How does an antibody grip a surface where greasy side chains lie right beside acidic ones? Covering the first kind sheds water profitably, while burying the second without a partner is costly. That was the problem posed by a largely helical site on a DUF2623 domain-containing protein from Burkholderia. All the structures and binding outcomes here were computed, and none was measured.

The target sequence was: MATKSQKPQSALDAGYEAGMQADVEPSDYDMSFFEPDYRLGFVVGHSTAESIRRASPMAAAVMAADLGPRYNVPLDVLLEQLELPDDLCGIVEEAYEPGDPDDDESEEDDLA

The starting antibody Fv was: VH: DVQLQESGPGLVKPSQSLSLTCTVTGYSITRIGNWNWIRQFPGNELEWMGYINFSGSTYYNPSLKSRISITRDTSKNQFFLQLNPVTTEDTATYYCARLDLVLSLFQYWGQGTLVTVSA VL: DIKMTQSPSLMSASPGEKVTMTCSASSSVQAFYWYQQKPRSSPKPWIYLASNLASGVPARFSGSGSGTSYSLTISSMEAEDAATYYCQQSSSNTPTFGAGTKLEIK

Computed backbone of the complex, before any changes:
């Protein structure tokens, strides 16, 4: 069994480990109190655990498509870190597309 | 694309330290992924040695626990293997490799470097 | 550590033949992989999570299995498939590899 070093964890590493270990996804509300890097790490870790559990890269894509938007993880950053096969990236991308065109267009208000 | 390349001395004397460098291009070693050392013995057997992850935490094969150290230099985008002390049984081709976490696959490998341990 | 036993250690096949090689684990594994290696080259990912083909792998390859018993199949042997194939598991923090099956073209 591999032995772990005792170095302090970054938010990204902490989120990744939490995602790998989680039996139940935290609520969107609870997750909103965590740093962006923690939320990114969690989505990647939980998607990894799901791909292993189901022996399926599709399962990772579906999990990331569910959690990415819910946990407010930017699409480009998420896809960079997931490194899914190209044909599965579309599943995640589709989850970030507006399901109802009028809602997203009316709320477009970028920060400076 | 991601590329890994091993470098270091090809000949080491028994009881000394083996030190290797993996230089990574096309991808930051601080992004999510595990950065591994894997070796292949003359009989073609593969052995996973350990990794350093994207945040700098290390994990080692218990068979090497007292002899192995993996470190990194993020400013040079490099990670390192030290094995000390070595014996002739450590003669092998040493690979660095990146594990894709989501697929859990050793997706990218260096070309390998032969290290011979002999007097 | 989980010991991976590949069988056979060496086999030959003529073009067009169906090829099947096996890998067994000393205890049940959660994640299972195959790599192809040709002389003077590093191992290349071939099949991941037991049955998924890595990028660029021809459709004539397939993988199957669960628990302790896994196989790699080539539906119709081609000369370029001559190589050594390694299985690998990741059920714990210590990945382990099989000793390889060398596949030669007749």
């Amino acid at each position: 069994m591999a032995t772990k070093s005792q170095k302090p964890q970054s938010a990204l590493d902490a989120g990744y480990e939490a995602g790998m270990q989680a039996d139940v996804e935290p609520s969107d509300y609870d997750m909103s109190f965590f740093e962006p890097d923690y939320r990114l790490g969690f989505v990647v870790g939980h998607s990894t655990a799901e791909s292993i559990r189901r022996a399926s890269p599709m399962a990772a894509a579906v999990m990331a498509a569910d959690l990415g938007p819910r946990y407010n993880v930017p699409l480009d950053v998420l896809l960079e870190q997931l490194e899914l096969p190209d044909d599965l990236c579309g599943i995640v991308e589709e989850a970030y597309e507006p399901g109802d065109p009028d809602d997203d267009e009316s709320e477009e208000d970028d920060l400076a | 694309d991601v590329q890994l390349q091993e470098s270091g001395p090809g000949l080491v004397k028994p009881s000394q330290s083996l030190s290797l460098t993996c230089t990574v291009t096309g991808y930051s070693i601080t992004r999510i992924g595990n950065w591994n050392w894997i070796r292949q013995f003359p009989g073609n057997e593969l052995e996973w040695m350990g990794y350093i992850n994207f945040s700098g935490s290390t994990y080692y094969n218990p068979s090497l626990k007292s002899r192995i150290s993996i470190t990194r230099d993020t400013s040079k985008n490099q990670f390192f293997l030290q094995l000390n002390p070595v014996t002739t049984e450590d003669t092998a081709t040493y690979y660095c490799a990146r594990l894709d976490l989501v697929l859990s696959l050793f997706q990218y490998w260096g070309q390998g470097t032969l290290v011979t341990v002999s007097a | 550590d989980i010991k991976m036993t590949q069988s056979p250690s060496l086999m030959s096949a003529s073009p067009g033949e169906k090829v099947t090689m096996t890998c067994s684990a000393s205890s049940s594994v959660q994640a299972f992989y195959w790599y192809q290696q040709k002389p003077r080259s590093s191992p290349k990912p071939w099949i991941y999570l037991a049955s998924n083909l890595a990028s660029g792998v021809p459709a004539r390859f397939s993988g199957s299995g669960s628990g302790t018993s896994y196989s790699l199949t080539i539906s119709s042997m081609e000369a370029e498939d001559a190589a050594t194939y390694y299985c690998q598991q990741s059920s714990s923090n210590t990945p382990t590899f099989g000793a390889g099956t060398k596949l030669e073209i007749k």

H: and L: mark the heavy and light chains, each numbered sequentially, and target residues carry no prefix. Each trial changed the parent, meaning the best design so far.

Trial 1 was H:T30I + H:Y59R + L:L49T, and computed binding went down sharply. In the parent, H:Tyr59 hydrogen-bonded to Glu17 and L:Leu49 lay against Ser51, Ala55 and Ser56. Losing either may have hurt, but the variant could not be placed reliably.

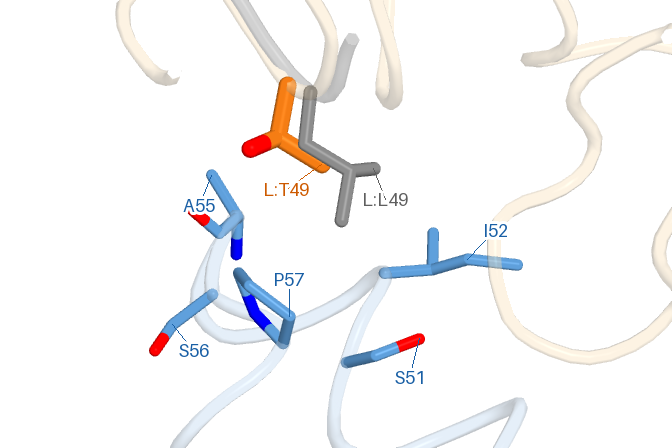
L:L49T overlaid on the parent's pose near Ser51, Ala55 and Ser56, with the old side chain gray, the new orange and the target blue. Here and below, any dashes link polar atoms that lie close in one sampled model; the description keeps to bonds found in a majority of the models.

With H:F54N + H:R98Y + L:L49A, trial 2 gave far weaker predicted binding. It removed the ring covering Leu12, Asp13 and Tyr16, the arginine paired with Glu83, and most of L:Leu49's side chain. No dependable pose emerged to separate those losses.

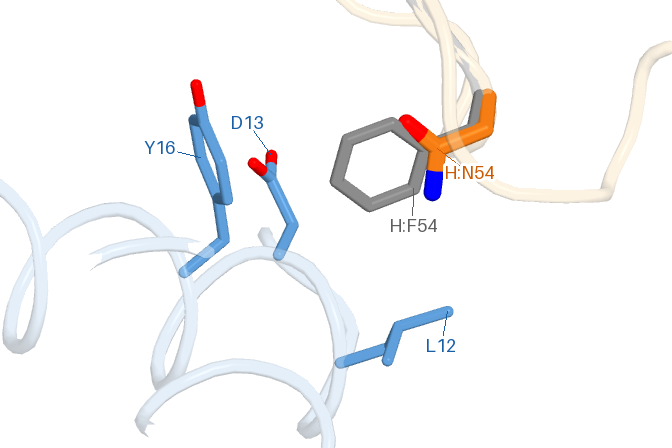
H:F54N overlaid on the parent's pose beside Leu12, Asp13 and Tyr16.

Trial 3, H:R31S + L:Q30K + L:N93T, left computed binding about level, and the parent stayed. Serine gave up a salt bridge to Glu80, while lysine, like glutamine before it, only grazed Ile52. The bridge may have been dispensable, or offset by a new hydrogen bond from L:Asn52 to Ala55.

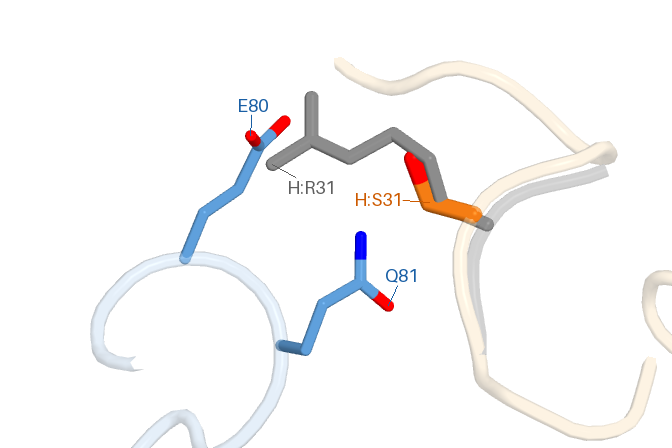
H:R31S beside Glu80 and Gln81.

Trial 4 brought H:F54R + H:L103N + H:S104K, and predicted binding was much weaker. Polar groups replaced both the ring on Leu12 and Tyr16 and the leucine on Pro85. That probably cost hydrophobic contact, although the new arrangement was uncertain.

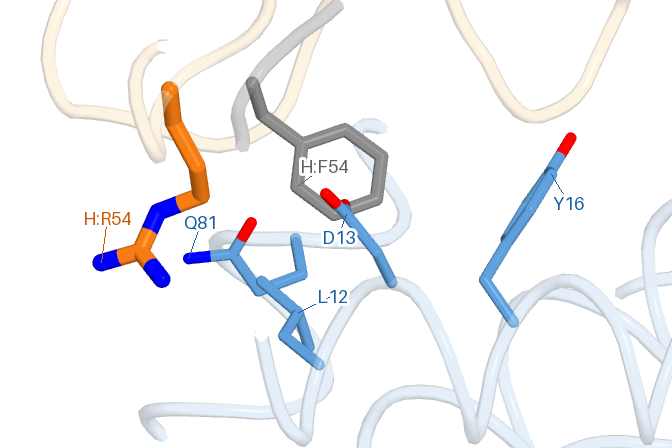
H:F54R with Leu12, Asp13, Tyr16 and Gln81.

After H:I32V + H:S55T + H:L101D in trial 5, computed binding went down steeply. H:Ile32 had nestled among Leu12, Val44 and Gln81, and H:Leu101 against Tyr16. Shortening one and charging the other plausibly loosened this patch, but there was no trustworthy structure to check.

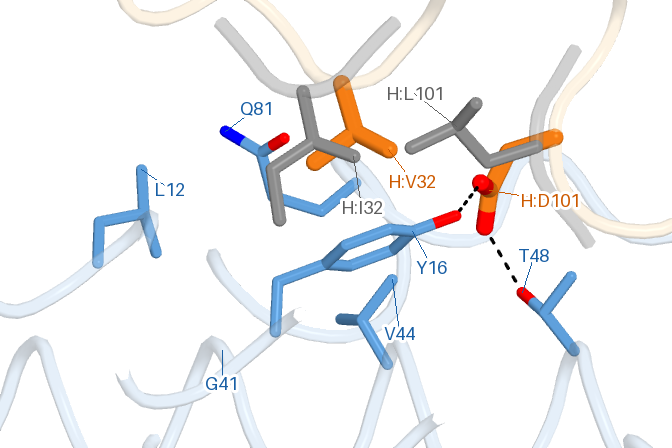
H:I32V + H:L101D near Leu12, Tyr16, Val44 and Gln81.

Trial 6, H:R31P + L:Y48F + L:T94Y, made predicted binding weaker. L:Phe48 still met Pro57, but the Glu80 bridge vanished, as did L:Thr94's hydrogen bond to Ala2. Since trial 3 had tolerated losing the bridge, proline's rigidity or the light-chain changes seemed likelier causes.

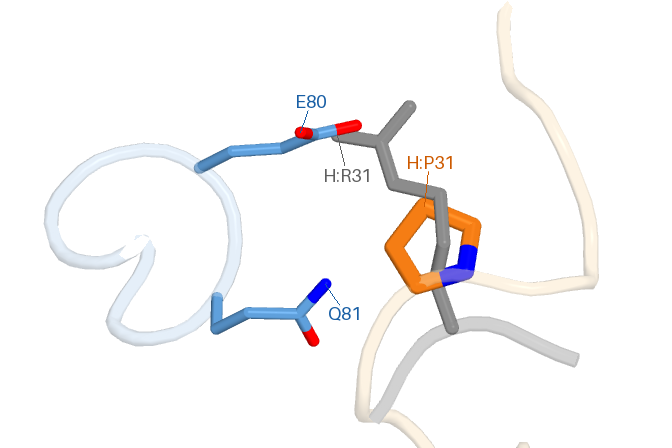
H:R31P next to Glu80 and Gln81.

Trial 7 was H:D100L + L:Q30K + L:S91D, and computed binding went up. In the third heavy-chain binding loop, H:Asp100 had faced Glu83, acid against acid. Leucine packed there instead, presumably relieving the repulsion. L:Lys30 now lay along Arg53 and hydrogen-bonded to its backbone, while L:Asp91 found no lasting partner. All three changes were carried forward.

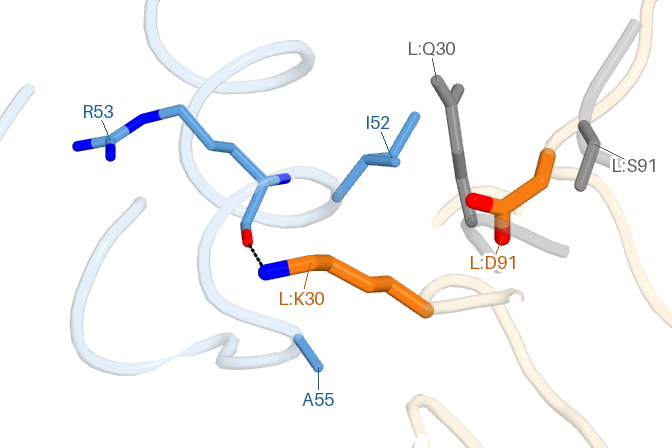
L:Q30K + L:S91D, with Ile52, Arg53 and Ala55.

In trial 8, H:I32L + H:Y59M + H:L103G left predicted binding far weaker than the new parent's. H:Leu32 kept isoleucine's partners, and methionine settled against the target's N-terminus. Glycine gained a backbone hydrogen bond to Ser51 but abandoned Pro57 and Pro85, perhaps the costliest loss.

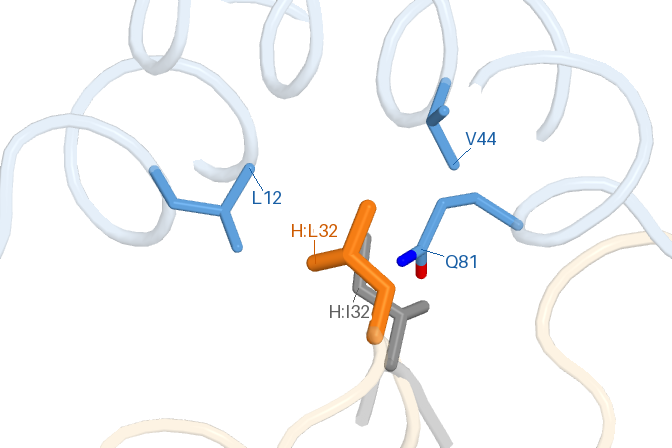
H:I32L among Leu12, Val44 and Gln81.

Trial 9 combined H:L103M + H:S104I + L:K30Q, and computed binding went down a long way. Methionine still reached both prolines, and isoleucine added packing against Ile52. The visible loss was lysine's hold on Arg53, though methionine's flexibility may also have mattered.

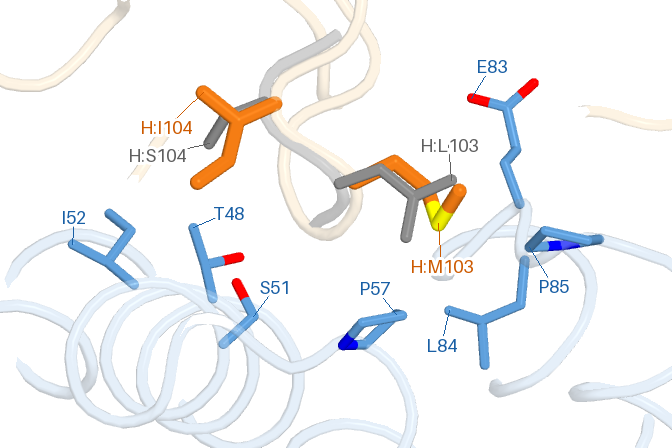
H:L103M + H:S104I near Ile52, Pro57, Leu84 and Pro85.

For H:R31S + H:I32K + L:N52I, trial 10, predicted binding was much weaker. H:Lys32 formed a salt bridge with Glu83 but left Leu12 and Val44, and the Glu80 bridge disappeared. A new charge pair apparently could not repay those losses.

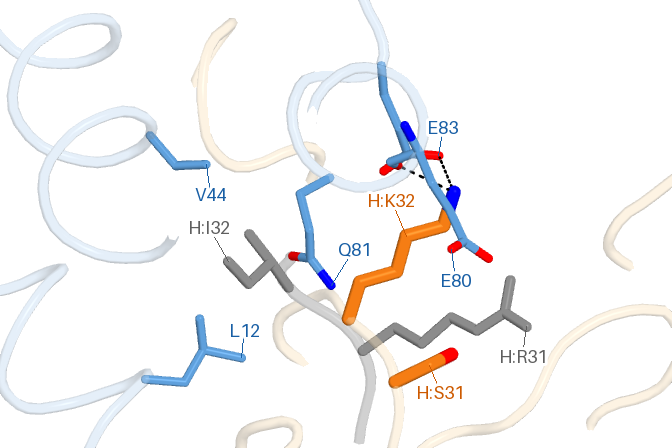
H:I32K + H:R31S with Leu12, Val44, Glu80 and Glu83.

Trial 11, H:G33A + H:T58I + L:T94V, left predicted binding essentially unchanged. None of these positions touched the target steadily, before or after. Hydrogen bonds gained elsewhere brought no net advantage, and the parent was retained.

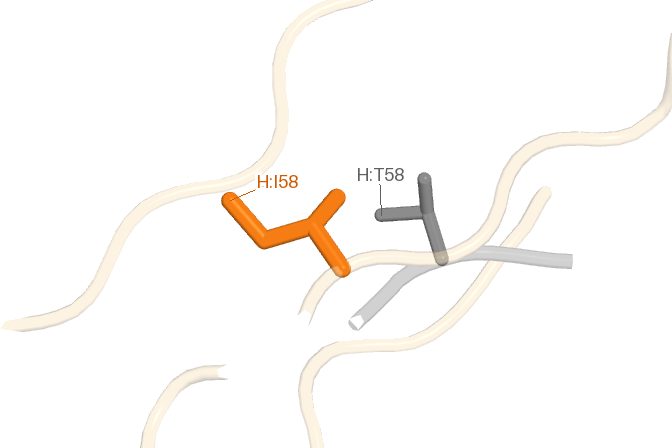
H:T58I, with no target residue close enough to draw.

With H:S104Q + L:A31L + L:A50T in trial 12, predicted binding was stronger. Glutamine rested against Ile52, which serine had only brushed, and L:Leu31 extended alanine's contact with Ile52 to Ala55. L:Thr50 made no steady contact. The longer side chains seemed to fill space around Ile52, and this variant became the parent.

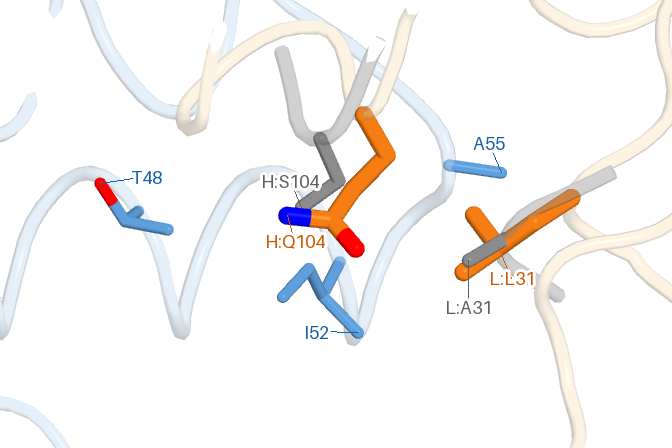
L:A31L + H:S104Q beside Thr48, Ile52 and Ala55.

Trial 13, H:F54M + H:S55R + H:L101F, sent computed binding down sharply. Methionine failed to reach Leu12, and arginine traded serine's hydrogen bond with Asp13 for a salt bridge with Glu17. H:Phe101 stayed on Tyr16. The fit along this helix had probably suffered.

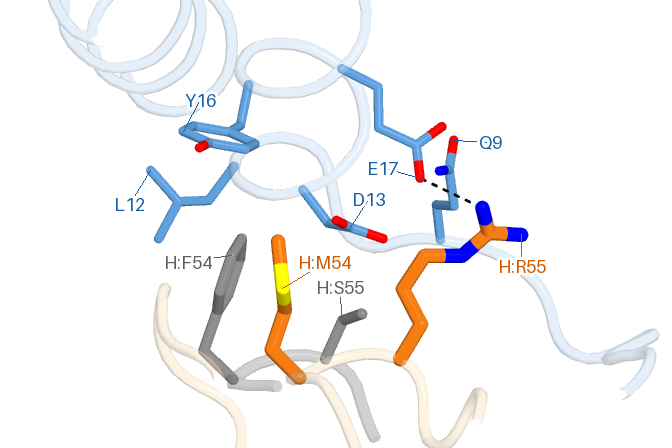
H:F54M + H:S55R near Leu12, Asp13, Tyr16 and Glu17.

Trial 14 introduced H:N53S + H:Q107D, and computed binding went up. Neither position had a steady target contact in either design, so direct interactions did not explain it. Elsewhere, H:Tyr27 gained a hydrogen bond to Glu83, and H:Arg31 one to Glu80's backbone, possibly through shifted loops. Both changes were kept.

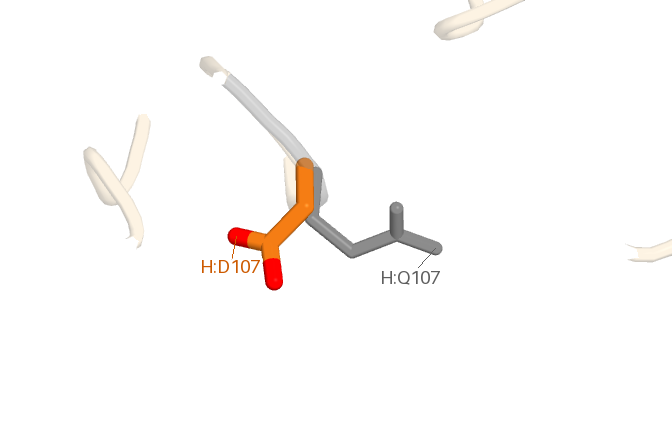
H:Q107D, with no target residue within drawing range.

After H:V102L + L:Y48F in trial 15, predicted binding was far weaker. Leucine kept valine's contacts with Ser51 and Leu82 and added Leu84, while phenylalanine engaged Pro57 more closely than tyrosine had. These contacts left the drop unexplained.

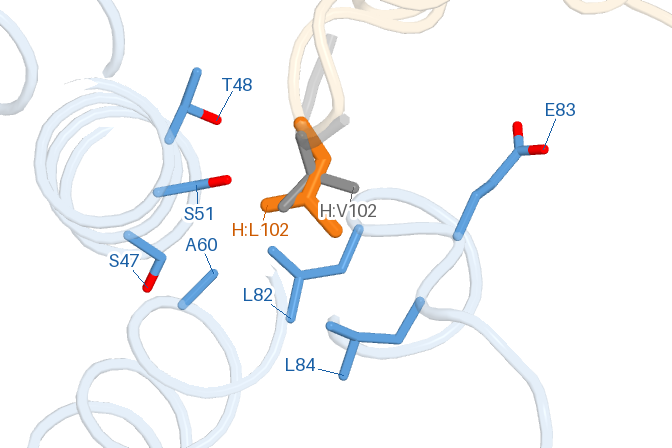
H:V102L among Ser51, Leu82 and Leu84.

Trial 16 was H:I32G + H:F54Y + H:R98Y, and computed binding went down steeply. It deleted the side chain lying on Leu12, Tyr16 and Val44, added a hydroxyl to the neighbouring ring, and removed the salt bridge to Glu83. Any of these could have contributed, and the variant's placement was unresolved.

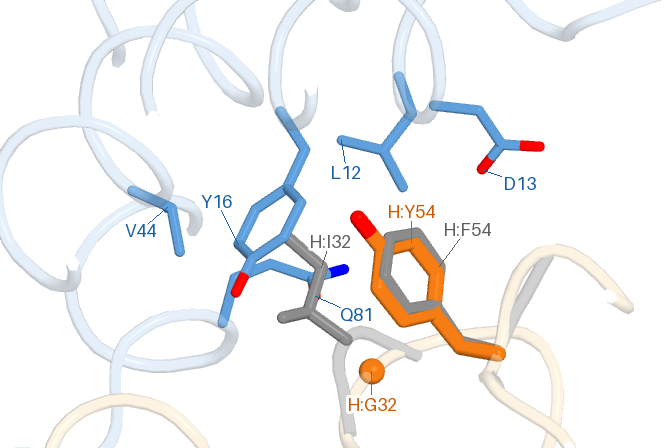
H:I32G + H:F54Y overlaid on the parent's pose near Leu12, Tyr16 and Val44.

The best design was therefore that of trial 14, carrying H:N53S + H:D100L + H:S104Q + H:Q107D + L:Q30K + L:A31L + L:A50T + L:S91D. Its predicted binding was far stronger than the starting antibody's, and its interface was modelled with confidence.

Its sequence was: VH: DVQLQESGPGLVKPSQSLSLTCTVTGYSITRIGNWNWIRQFPGNELEWMGYISFSGSTYYNPSLKSRISITRDTSKNQFFLQLNPVTTEDTATYYCARLLLVLQLFDYWGQGTLVTVSA VL: DIKMTQSPSLMSASPGEKVTMTCSASSSVKLFYWYQQKPRSSPKPWIYLTSNLASGVPARFSGSGSGTSYSLTISSMEAEDAATYYCQQSDSNTPTFGAGTKLEIK

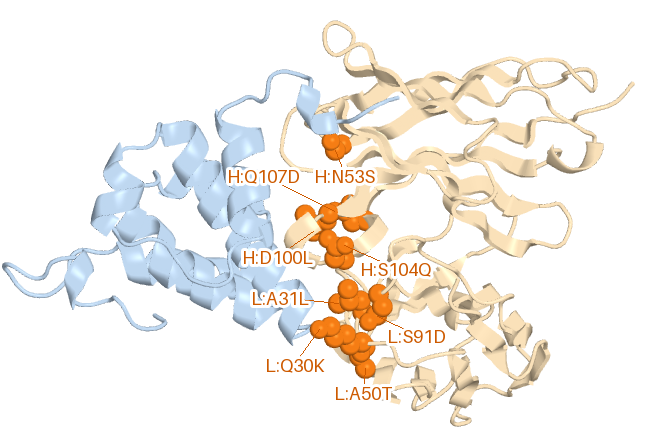
The final complex, with the target pale blue, the antibody pale orange and the changed side chains as orange spheres.

So what did this target want? Changes always came in groups, so each position's role remained an inference. The predictions favored a hydrophobic core, with branched H:Ile32, aromatic H:Phe54 and aliphatic H:Leu101 over the Leu12, Tyr16 and Val44 patch. They also favored compact H:Val102 on Leu82, H:Leu103 on Pro57 and Pro85, and L:Leu49 along Ala55 to Pro57.

At Glu83, they favored positive H:Arg98, hydrogen-bonding H:Tyr27 and uncharged H:Leu100. Around Ile52 and Arg53, they favored side chains with reach: H:Gln104, L:Leu31 and L:Lys30. The things to avoid were an acid facing Glu83, shrinking or charging the core residues, and assuming that a similar hydrophobic side chain would fit equally well.